Side-chain replacements in a nanobody directed at a fungal exonuclease domain

Target, an exonuclease domain-containing protein from Tieghemiomyces parasiticus: MADMSAALQCSPGDIAKLQEARELYVQPCRVFVSFDIEAYERHQHLLTEIGWSVFDTRLTTLENTHYIIQENSHLRNGRYVPDNRHRFDFGTSQYASLAQALDEFRALLARYPRAVLVGHGVASDFKYLRRQNFHFRDDFMTVDTQQLYRAFANVRNGTGLAKVLTALSIRHGNLHNAGNDARYTLQAMLAMVTRPWVPPTLS

Starting binder, a nanobody (VHH) of 116 residues: EVQLVESGGGLVQAGGSLRLFCAASGFTSSDDGFAWLRQAPGKRREWVALIDGGGYKYYADSVKDRFTISRDNAKNTVSLQMNSLKPEDTAIYFCAREKDYILDLWGQGTQVTVSS

In silico complex, binder last:
């Protein structure tokens, strides 16, 4: 039997999403906004950090933001999740109330009404925000790098951000910091939309 | 100044061939990736081919086996050999530099027209 390569493990929907993201990336005047939410490991409705990273396709650098949520800053992770809130590698962390941090995020999205939202396992981030009565407009396009990686690597299951970054040869550290994770999620998307890729049905 | 300049476009009959060139100036390009993209009238821009810094190549399905991307580091150029051209290959072709996964430098484009 000829080796038809690895059996298709990802879904046709995963393949379509990676193809769509690759096409979106090369259109003029696109803005990608990656974001990440960290919560207190023992009570996950208590948000401890919000971070985002912005890539305007007309620019050469990523703009990175990290908020430590003031009212929950005394809550410390470390038993189940590393506590890297003070190790933001792409700028200076800011302290703000949750309301102020969310207002800044709303202001960002209002500035970029055609932004593409990016996240890793993004349904979890939507759930965190929905519990805070934060709702995105229905017309934002979204990219989930966990889904993109299923197509890119032909895997069935979700892959954690650290493993994705390693597989893409992206140097990284201090994960579980919302600013760092948002930045690295955006770098993972950029790698998957620009690197050579053969859709699994042809390999 | 840092720029990419495409050349080699023109009018060609279906079934013919063209070779596009992308000249990089103002920077050393040996570690960068380069891409060819195209945009037909009324269509969205699309990938055509990519060569990364390590020499790995990617082609869109619609051009696979007909187009070949190559680089010449000594001349600081990238080329696209286009064979068996079809009317649907008619487009403006752009060269872009890929650096750290960002297409951060684009040429102005060169027109390719394939008549039936």

The site comprised target residues R22 to P28, the strand residues F55, T60 and L62, the loop residue I170, and a helix and following loop between Q187 and W197. The binder's framework residues L37, R44, R45 and W47 lay mainly against the first segment, CDR2 met the target's R195 to W197, and CDR3 reached Y25, the strands and the later helix.

None of these binders was made or assayed, so all structures and effects on binding are predictions. Residues are numbered sequentially along each chain, not by an antibody scheme. Each trial was compared with the parent sequence, the best design up to that point.

1. The first replacement was L103→D in CDR3. The leucine lay against target Y25 and was hydrogen-bonded to it through the backbone. In the model, L103→D appeared to leave the binder far worse at binding the target. The variant could not be placed reliably, probably because a charged carboxylate is a poor substitute for a hydrocarbon beside an aromatic ring.

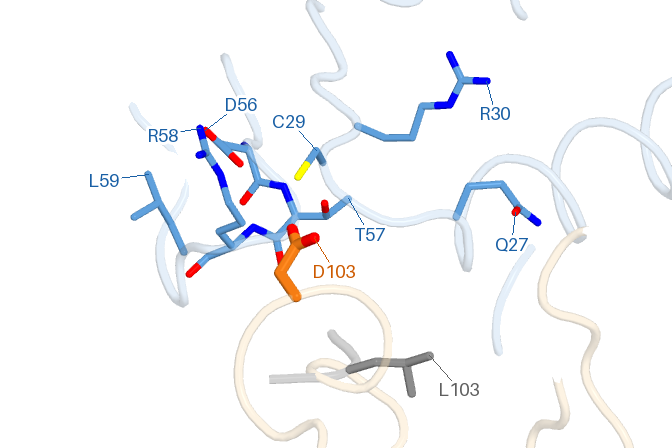
L103→D laid onto the parent's pose near target Q27, R30 and D56 to L59, with the old side chain gray, the new one orange and target residues blue. Only one of the repeated predictions is pictured each time, with dashes for its possible hydrogen bonds; the discussion ignores those that don't recur across predictions.

2. Y56→F/Y101→L altered both CDR2 and CDR3. Binder Y56 only grazed target P196, whereas Y101 rested on target L190, A191 and R195 and made hydrogen bonds to R195 and, through the backbone, Y25. The variant was likely a poorer binder than the parent sequence. F56 still grazed P196, while L101 kept L190 and A191 but lost R195 and the hydrogen bonds. This pointed to position 101, although the replacements were not separated.

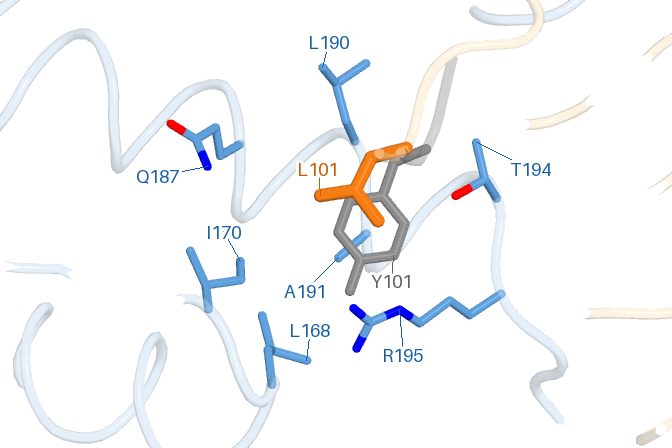
Y101→L among target I170, L190, A191 and R195.

3. Y58→W/Y101→F exchanged Y58, which lay on target P196 and W197, and Y101, with its contacts to target Y25, L190, A191 and R195. The predictions indicated a probable gain in affinity, and the variant became the parent sequence. F101 gave up the hydrogen bonds but retained L190, A191 and R195 and reached target I170. W58 touched only P196, which binder Y56 now also met, while binder W47 and L50 lost target R22 and R195, respectively. A ring without a hydroxyl may have suited the largely nonpolar patch at 101, but neither replacement could be credited alone.

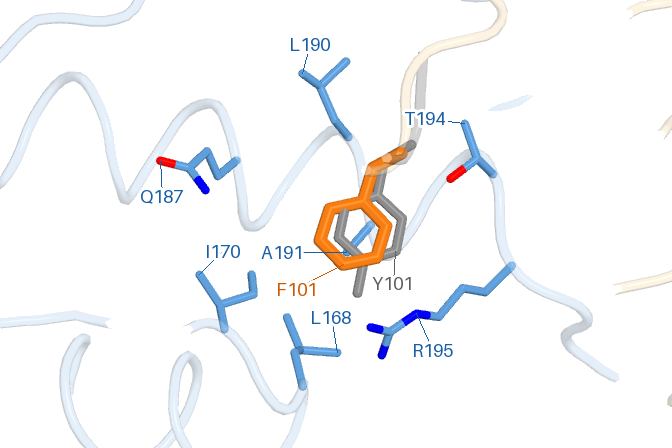
Y101→F among target I170, L190, A191 and R195.

4. Y56→I replaced the CDR2 tyrosine that now rested against target P196. The variant behaved in the model as an improved binder and was carried forward. I56 kept the proline contact, binder D52 joined it there, and binder W47 and W58 engaged target R22 and W197, respectively. A compact aliphatic side chain may have let its neighbours settle closer to the target.

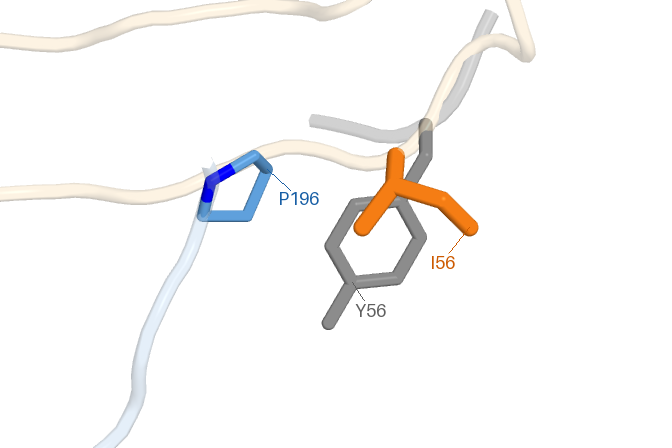
Y56→I beside target P196.

5. The binder was next changed by I56→W/F101→L, where I56 had touched target P196 and F101 had covered target I170, L190, A191 and R195. What followed for predicted binding was severe impairment. W56 only brushed P196, binder D52 lost that residue, and L101 reached neither I170 nor R195. Excess bulk at 56, insufficient reach at 101, or both could have been responsible.

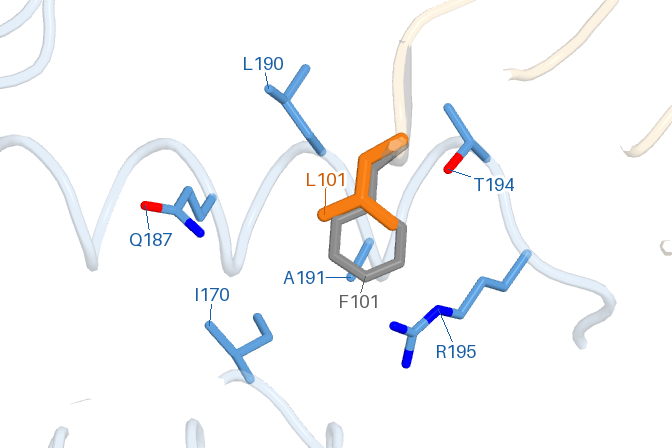
F101→L with target I170, L190, A191 and R195.

6. K57→R/L103→M replaced a CDR2 lysine at the fringe of target P196 and the leucine against target Y25. In the model, the pair appeared to leave the binder much worse at binding, with no dependable placement. Since the lysine had made so little contact, the more flexible methionine was the likelier cause, though arginine could not be excluded.

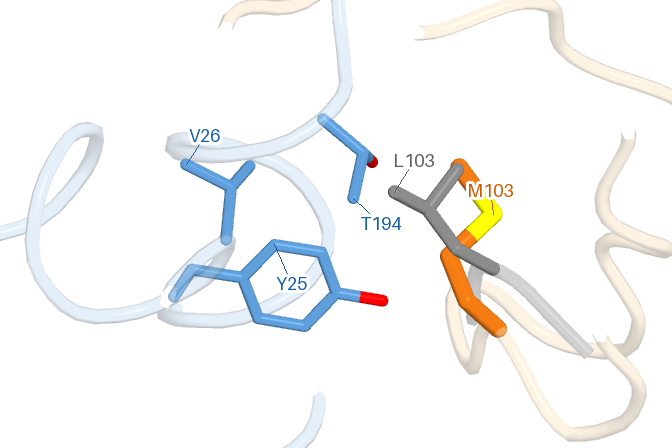
L103→M with target Y25, V26 and T194.

7. I102→L exchanged the CDR3 isoleucine, which at this stage rested on target F55, for its isomer. The result was likely a far poorer binder than the parent sequence, and its position on the target was uncertain. Size and hydrophobicity were conserved, so the site seemed sensitive to shape, perhaps to isoleucine's branching next to the backbone.

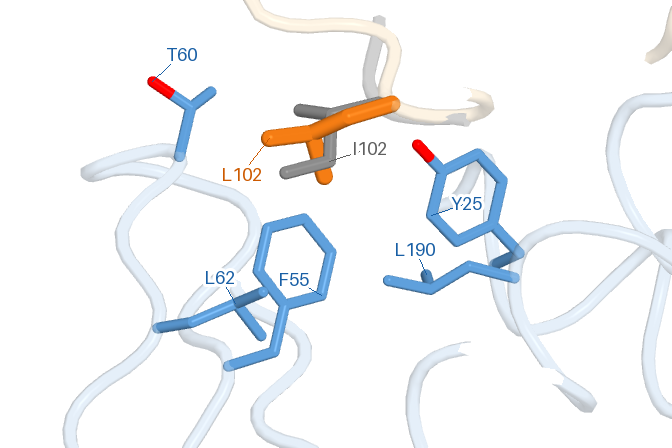
I102→L among target Y25, F55, T60, L62 and L190.

8. I102→D put an acidic residue in place of the same isoleucine against target F55. The computed outcome was probably a large loss in affinity. No credible complex emerged, consistent with the cost of stripping water from a charge among mostly nonpolar neighbours.

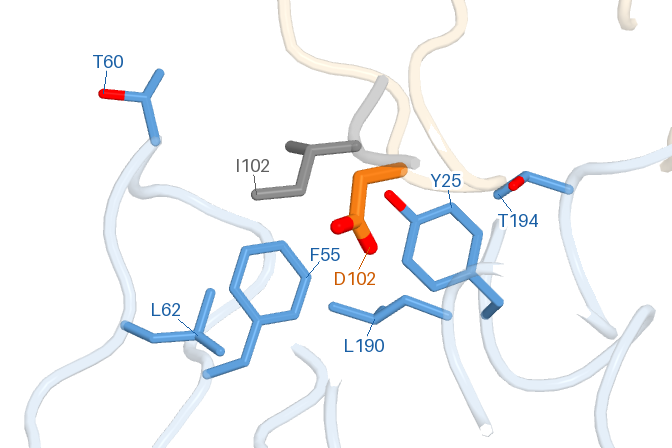
I102→D laid onto the parent's pose, with target Y25, F55, L62 and L190.

9. I102→F offered target F55 an aromatic partner in place of the isoleucine. The variant behaved in the model as a severely compromised binder. F102 nevertheless touched target F55, T60, L62 and L190, so the contacts did not explain the result. The larger ring may have strained the loop, and a wider footprint was evidently no guarantee of a better fit.

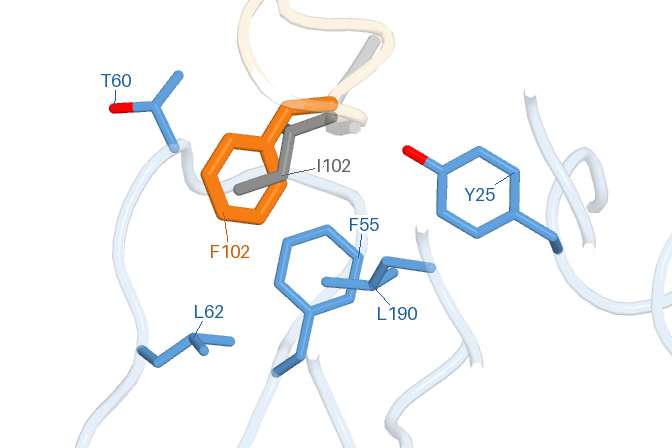
I102→F among target F55, T60, L62 and L190.

10. The binder was then changed by I102→N, which substituted a neutral amide for the hydrocarbon touching target F55. The predicted consequence was a large impairment, and the binding arrangement was left unresolved. Charge alone therefore seemed not to explain the aspartate result. Taken together, the variants at 102 suggested a need for both isoleucine's shape and its nonpolar surface.

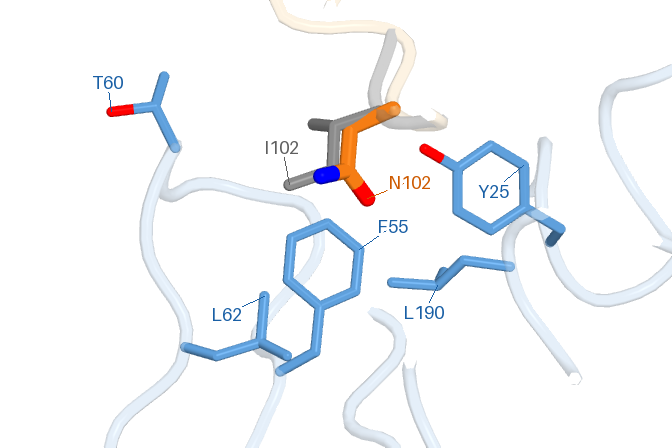
I102→N laid onto the parent's pose, with target Y25, F55, L62 and L190.

11. L103→I/D104→I replaced adjacent CDR3 residues that touched target Y25 and T60, respectively. In the model, these replacements appeared to leave the binder far worse at binding, and it could not be positioned with confidence. Altered branching at 103 or removal of the acid at 104 may have disturbed the loop, but the trial could not distinguish them.

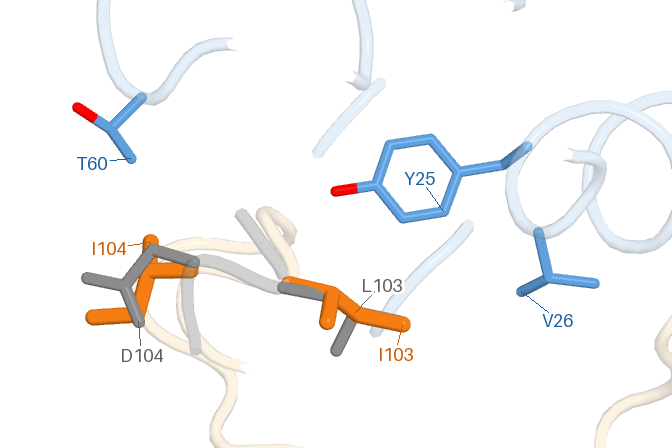
L103→I/D104→I laid onto the parent's pose, with target Y25, V26 and T60.

12. F101→T put a small polar residue in place of the ring that spanned target I170, L190, A191 and R195. This was likely a much poorer binder than the parent sequence. The model found no convincing placement, presumably because threonine was too short to cover that patch.

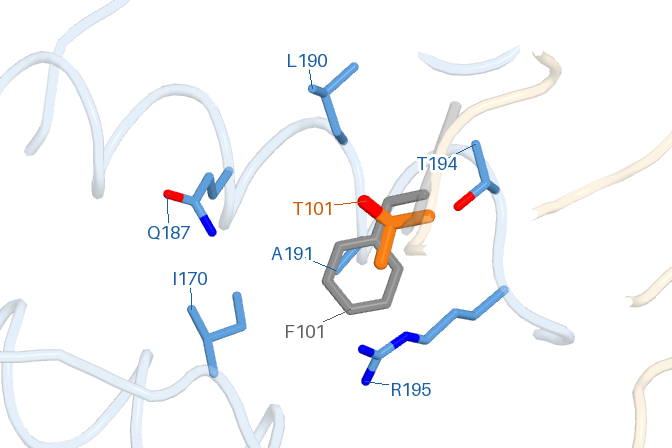
F101→T with target I170, L190, A191 and R195.

13. I56→G/L103→F removed the side chain touching target P196 and enlarged the one against target Y25. The predictions pointed to a probable steep loss in affinity, with no trustworthy structure for the complex. Glycine may have left a gap and loosened CDR2, or phenylalanine may have crowded Y25.

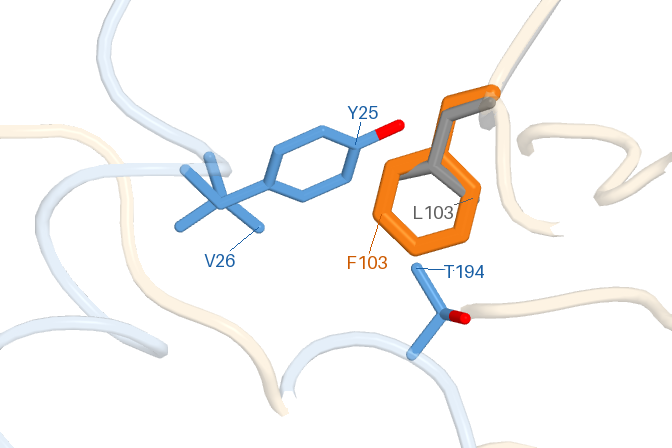
L103→F with target Y25, V26 and T194.

14. D52→W/D104→Q replaced two binder aspartates, the first against target P196 and the second against target T60. The variant behaved in the model as a heavily compromised binder. W52 retained P196 and added target R195, and Q104 still met T60, so the contacts offered no explanation. Either aspartate may have helped to shape its own loop.

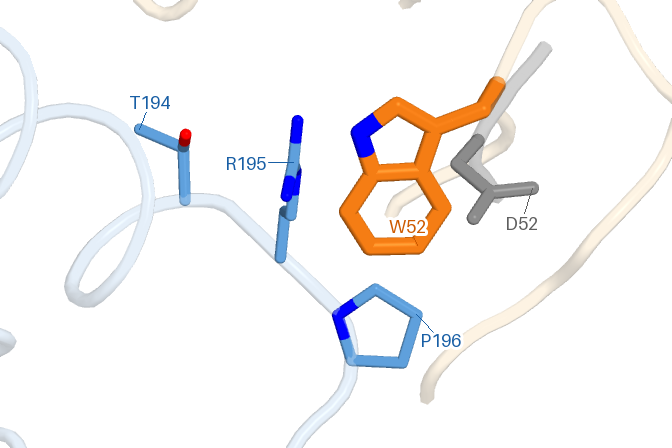
D52→W with target T194, R195 and P196.

15. The binder was changed by F101→I, an aliphatic replacement for the ring lying on target I170, L190, A191 and R195. Predicted binding suffered a large impairment, and no reliable bound arrangement was obtained. Together with the threonine and leucine variants, this suggested that the position needed the breadth of an aromatic ring, and that hydrophobicity was not sufficient.

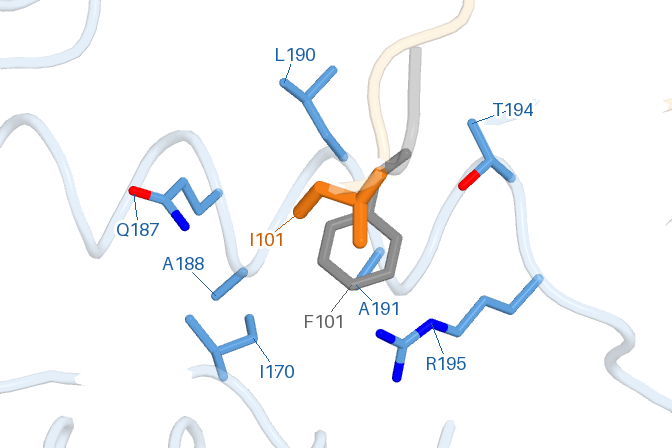
F101→I with target I170, L190, A191 and R195.

16. E98→I replaced a CDR3 glutamate that made only glancing contact with target T194. In the model, it appeared to leave the binder better at binding the target, and the variant became the parent sequence. I98 was just as peripheral, but binder F101 gained a backbone hydrogen bond to T194. The benefit was therefore probably indirect, with the uncharged, branched residue adjusting how the loop sat.

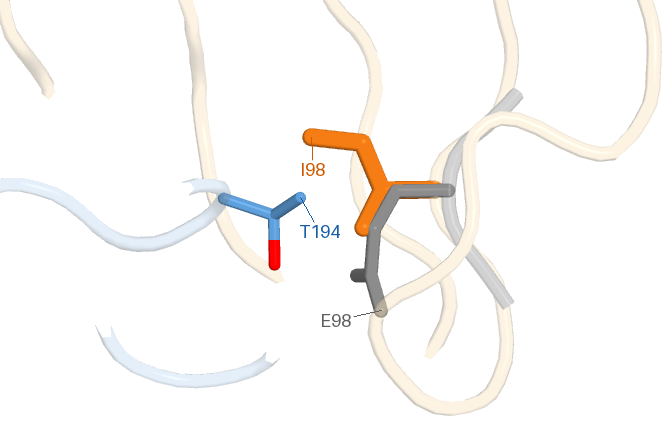
E98→I near target T194.

17. L103→T placed a shorter, hydroxyl-bearing residue where leucine had leaned on target Y25 beside their backbone hydrogen bond. It was likely a far poorer binder than the parent sequence, and its placement remained doubtful. As with aspartate, lost nonpolar contact was a plausible cause, although the methionine, isoleucine and phenylalanine variants, each with a second replacement, hinted that shape also mattered.

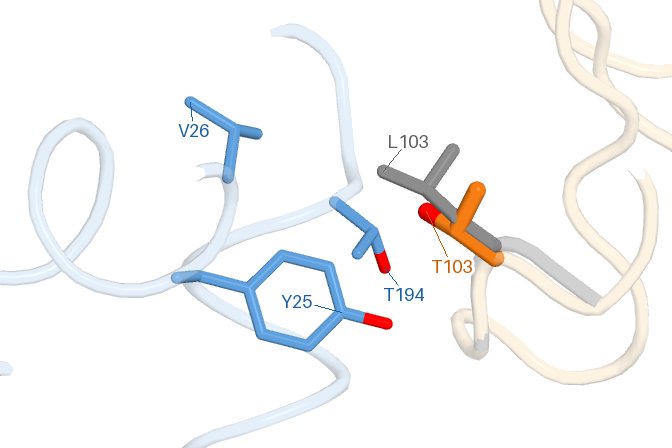
L103→T laid onto the parent's pose, with target Y25, V26 and T194.

18. W58→L/I98→S reduced two binder side chains. W58 lay on target P196 and W197 and by now hydrogen-bonded to the W197 backbone, while I98 skirted target T194. The computed result was probably a large loss in affinity, and the complex was poorly defined. Leucine lacks both the broad ring and the hydrogen-bond donor of tryptophan, but serine may also have undone the benefit of I98.

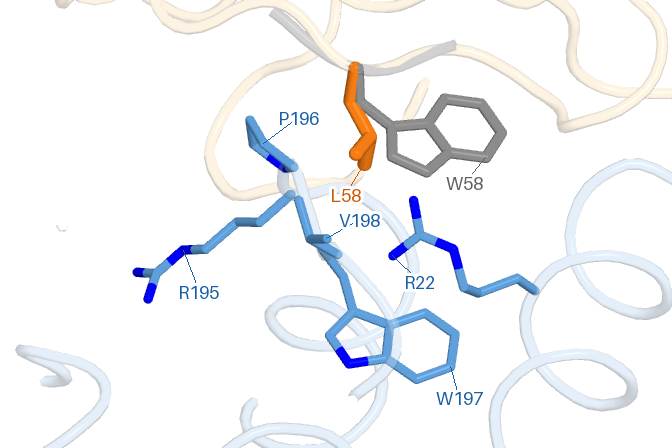
W58→L laid onto the parent's pose, with target R22, R195, P196 and W197.

The best design overall was that of trial 16, which carried Y56→I/Y58→W/E98→I/Y101→F. It was predicted to bind far better than the starting nanobody, with a confidently modelled interface.

Final sequence: EVQLVESGGGLVQAGGSLRLFCAASGFTSSDDGFAWLRQAPGKRREWVALIDGGGIKWYADSVKDRFTISRDNAKNTVSLQMNSLKPEDTAIYFCARIKDFILDLWGQGTQVTVSS

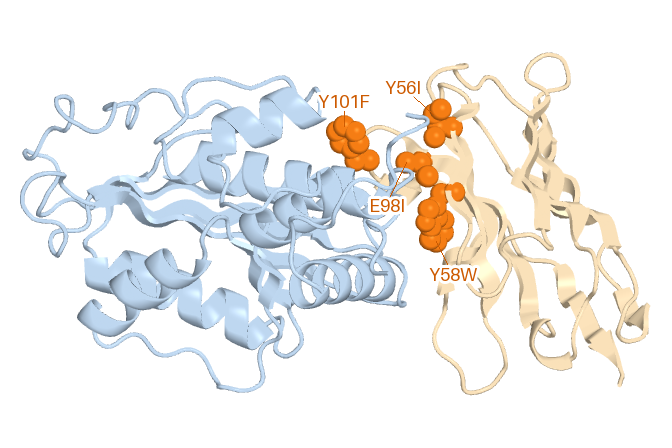
The whole final complex, with the target pale blue, the binder pale orange and the side chains that differ from the start as orange spheres.

For this target, the predictions favored closely fitting nonpolar side chains in the binder's CDR3: an aromatic ring at 101 over target I170, L190, A191 and R195, isoleucine at 102 against target F55, and leucine at 103 against target Y25. Backbone hydrogen bonds to target T194 and Y25 accompanied this packing, and isoleucine was preferred to glutamate at the peripheral binder position 98. In CDR2, they favored a compact isoleucine at 56 beside target P196 and a large ring at 58 over target P196 and W197, although W58 was never assessed alone. Binder L37, R44, R45 and W47, which met target R22, V26 and Q27, and L50, which met R195 and P196, also carried the interface but were never varied.

The predictions argued against non-aromatic residues at binder position 101, polar or charged residues at 102 and 103, and even conservative changes of shape at 102. Tryptophan at 52 or 56, glycine at 56 and replacement of D104 were also disfavored, though only in paired replacements. Bulk that merely added contacts brought no predicted advantage.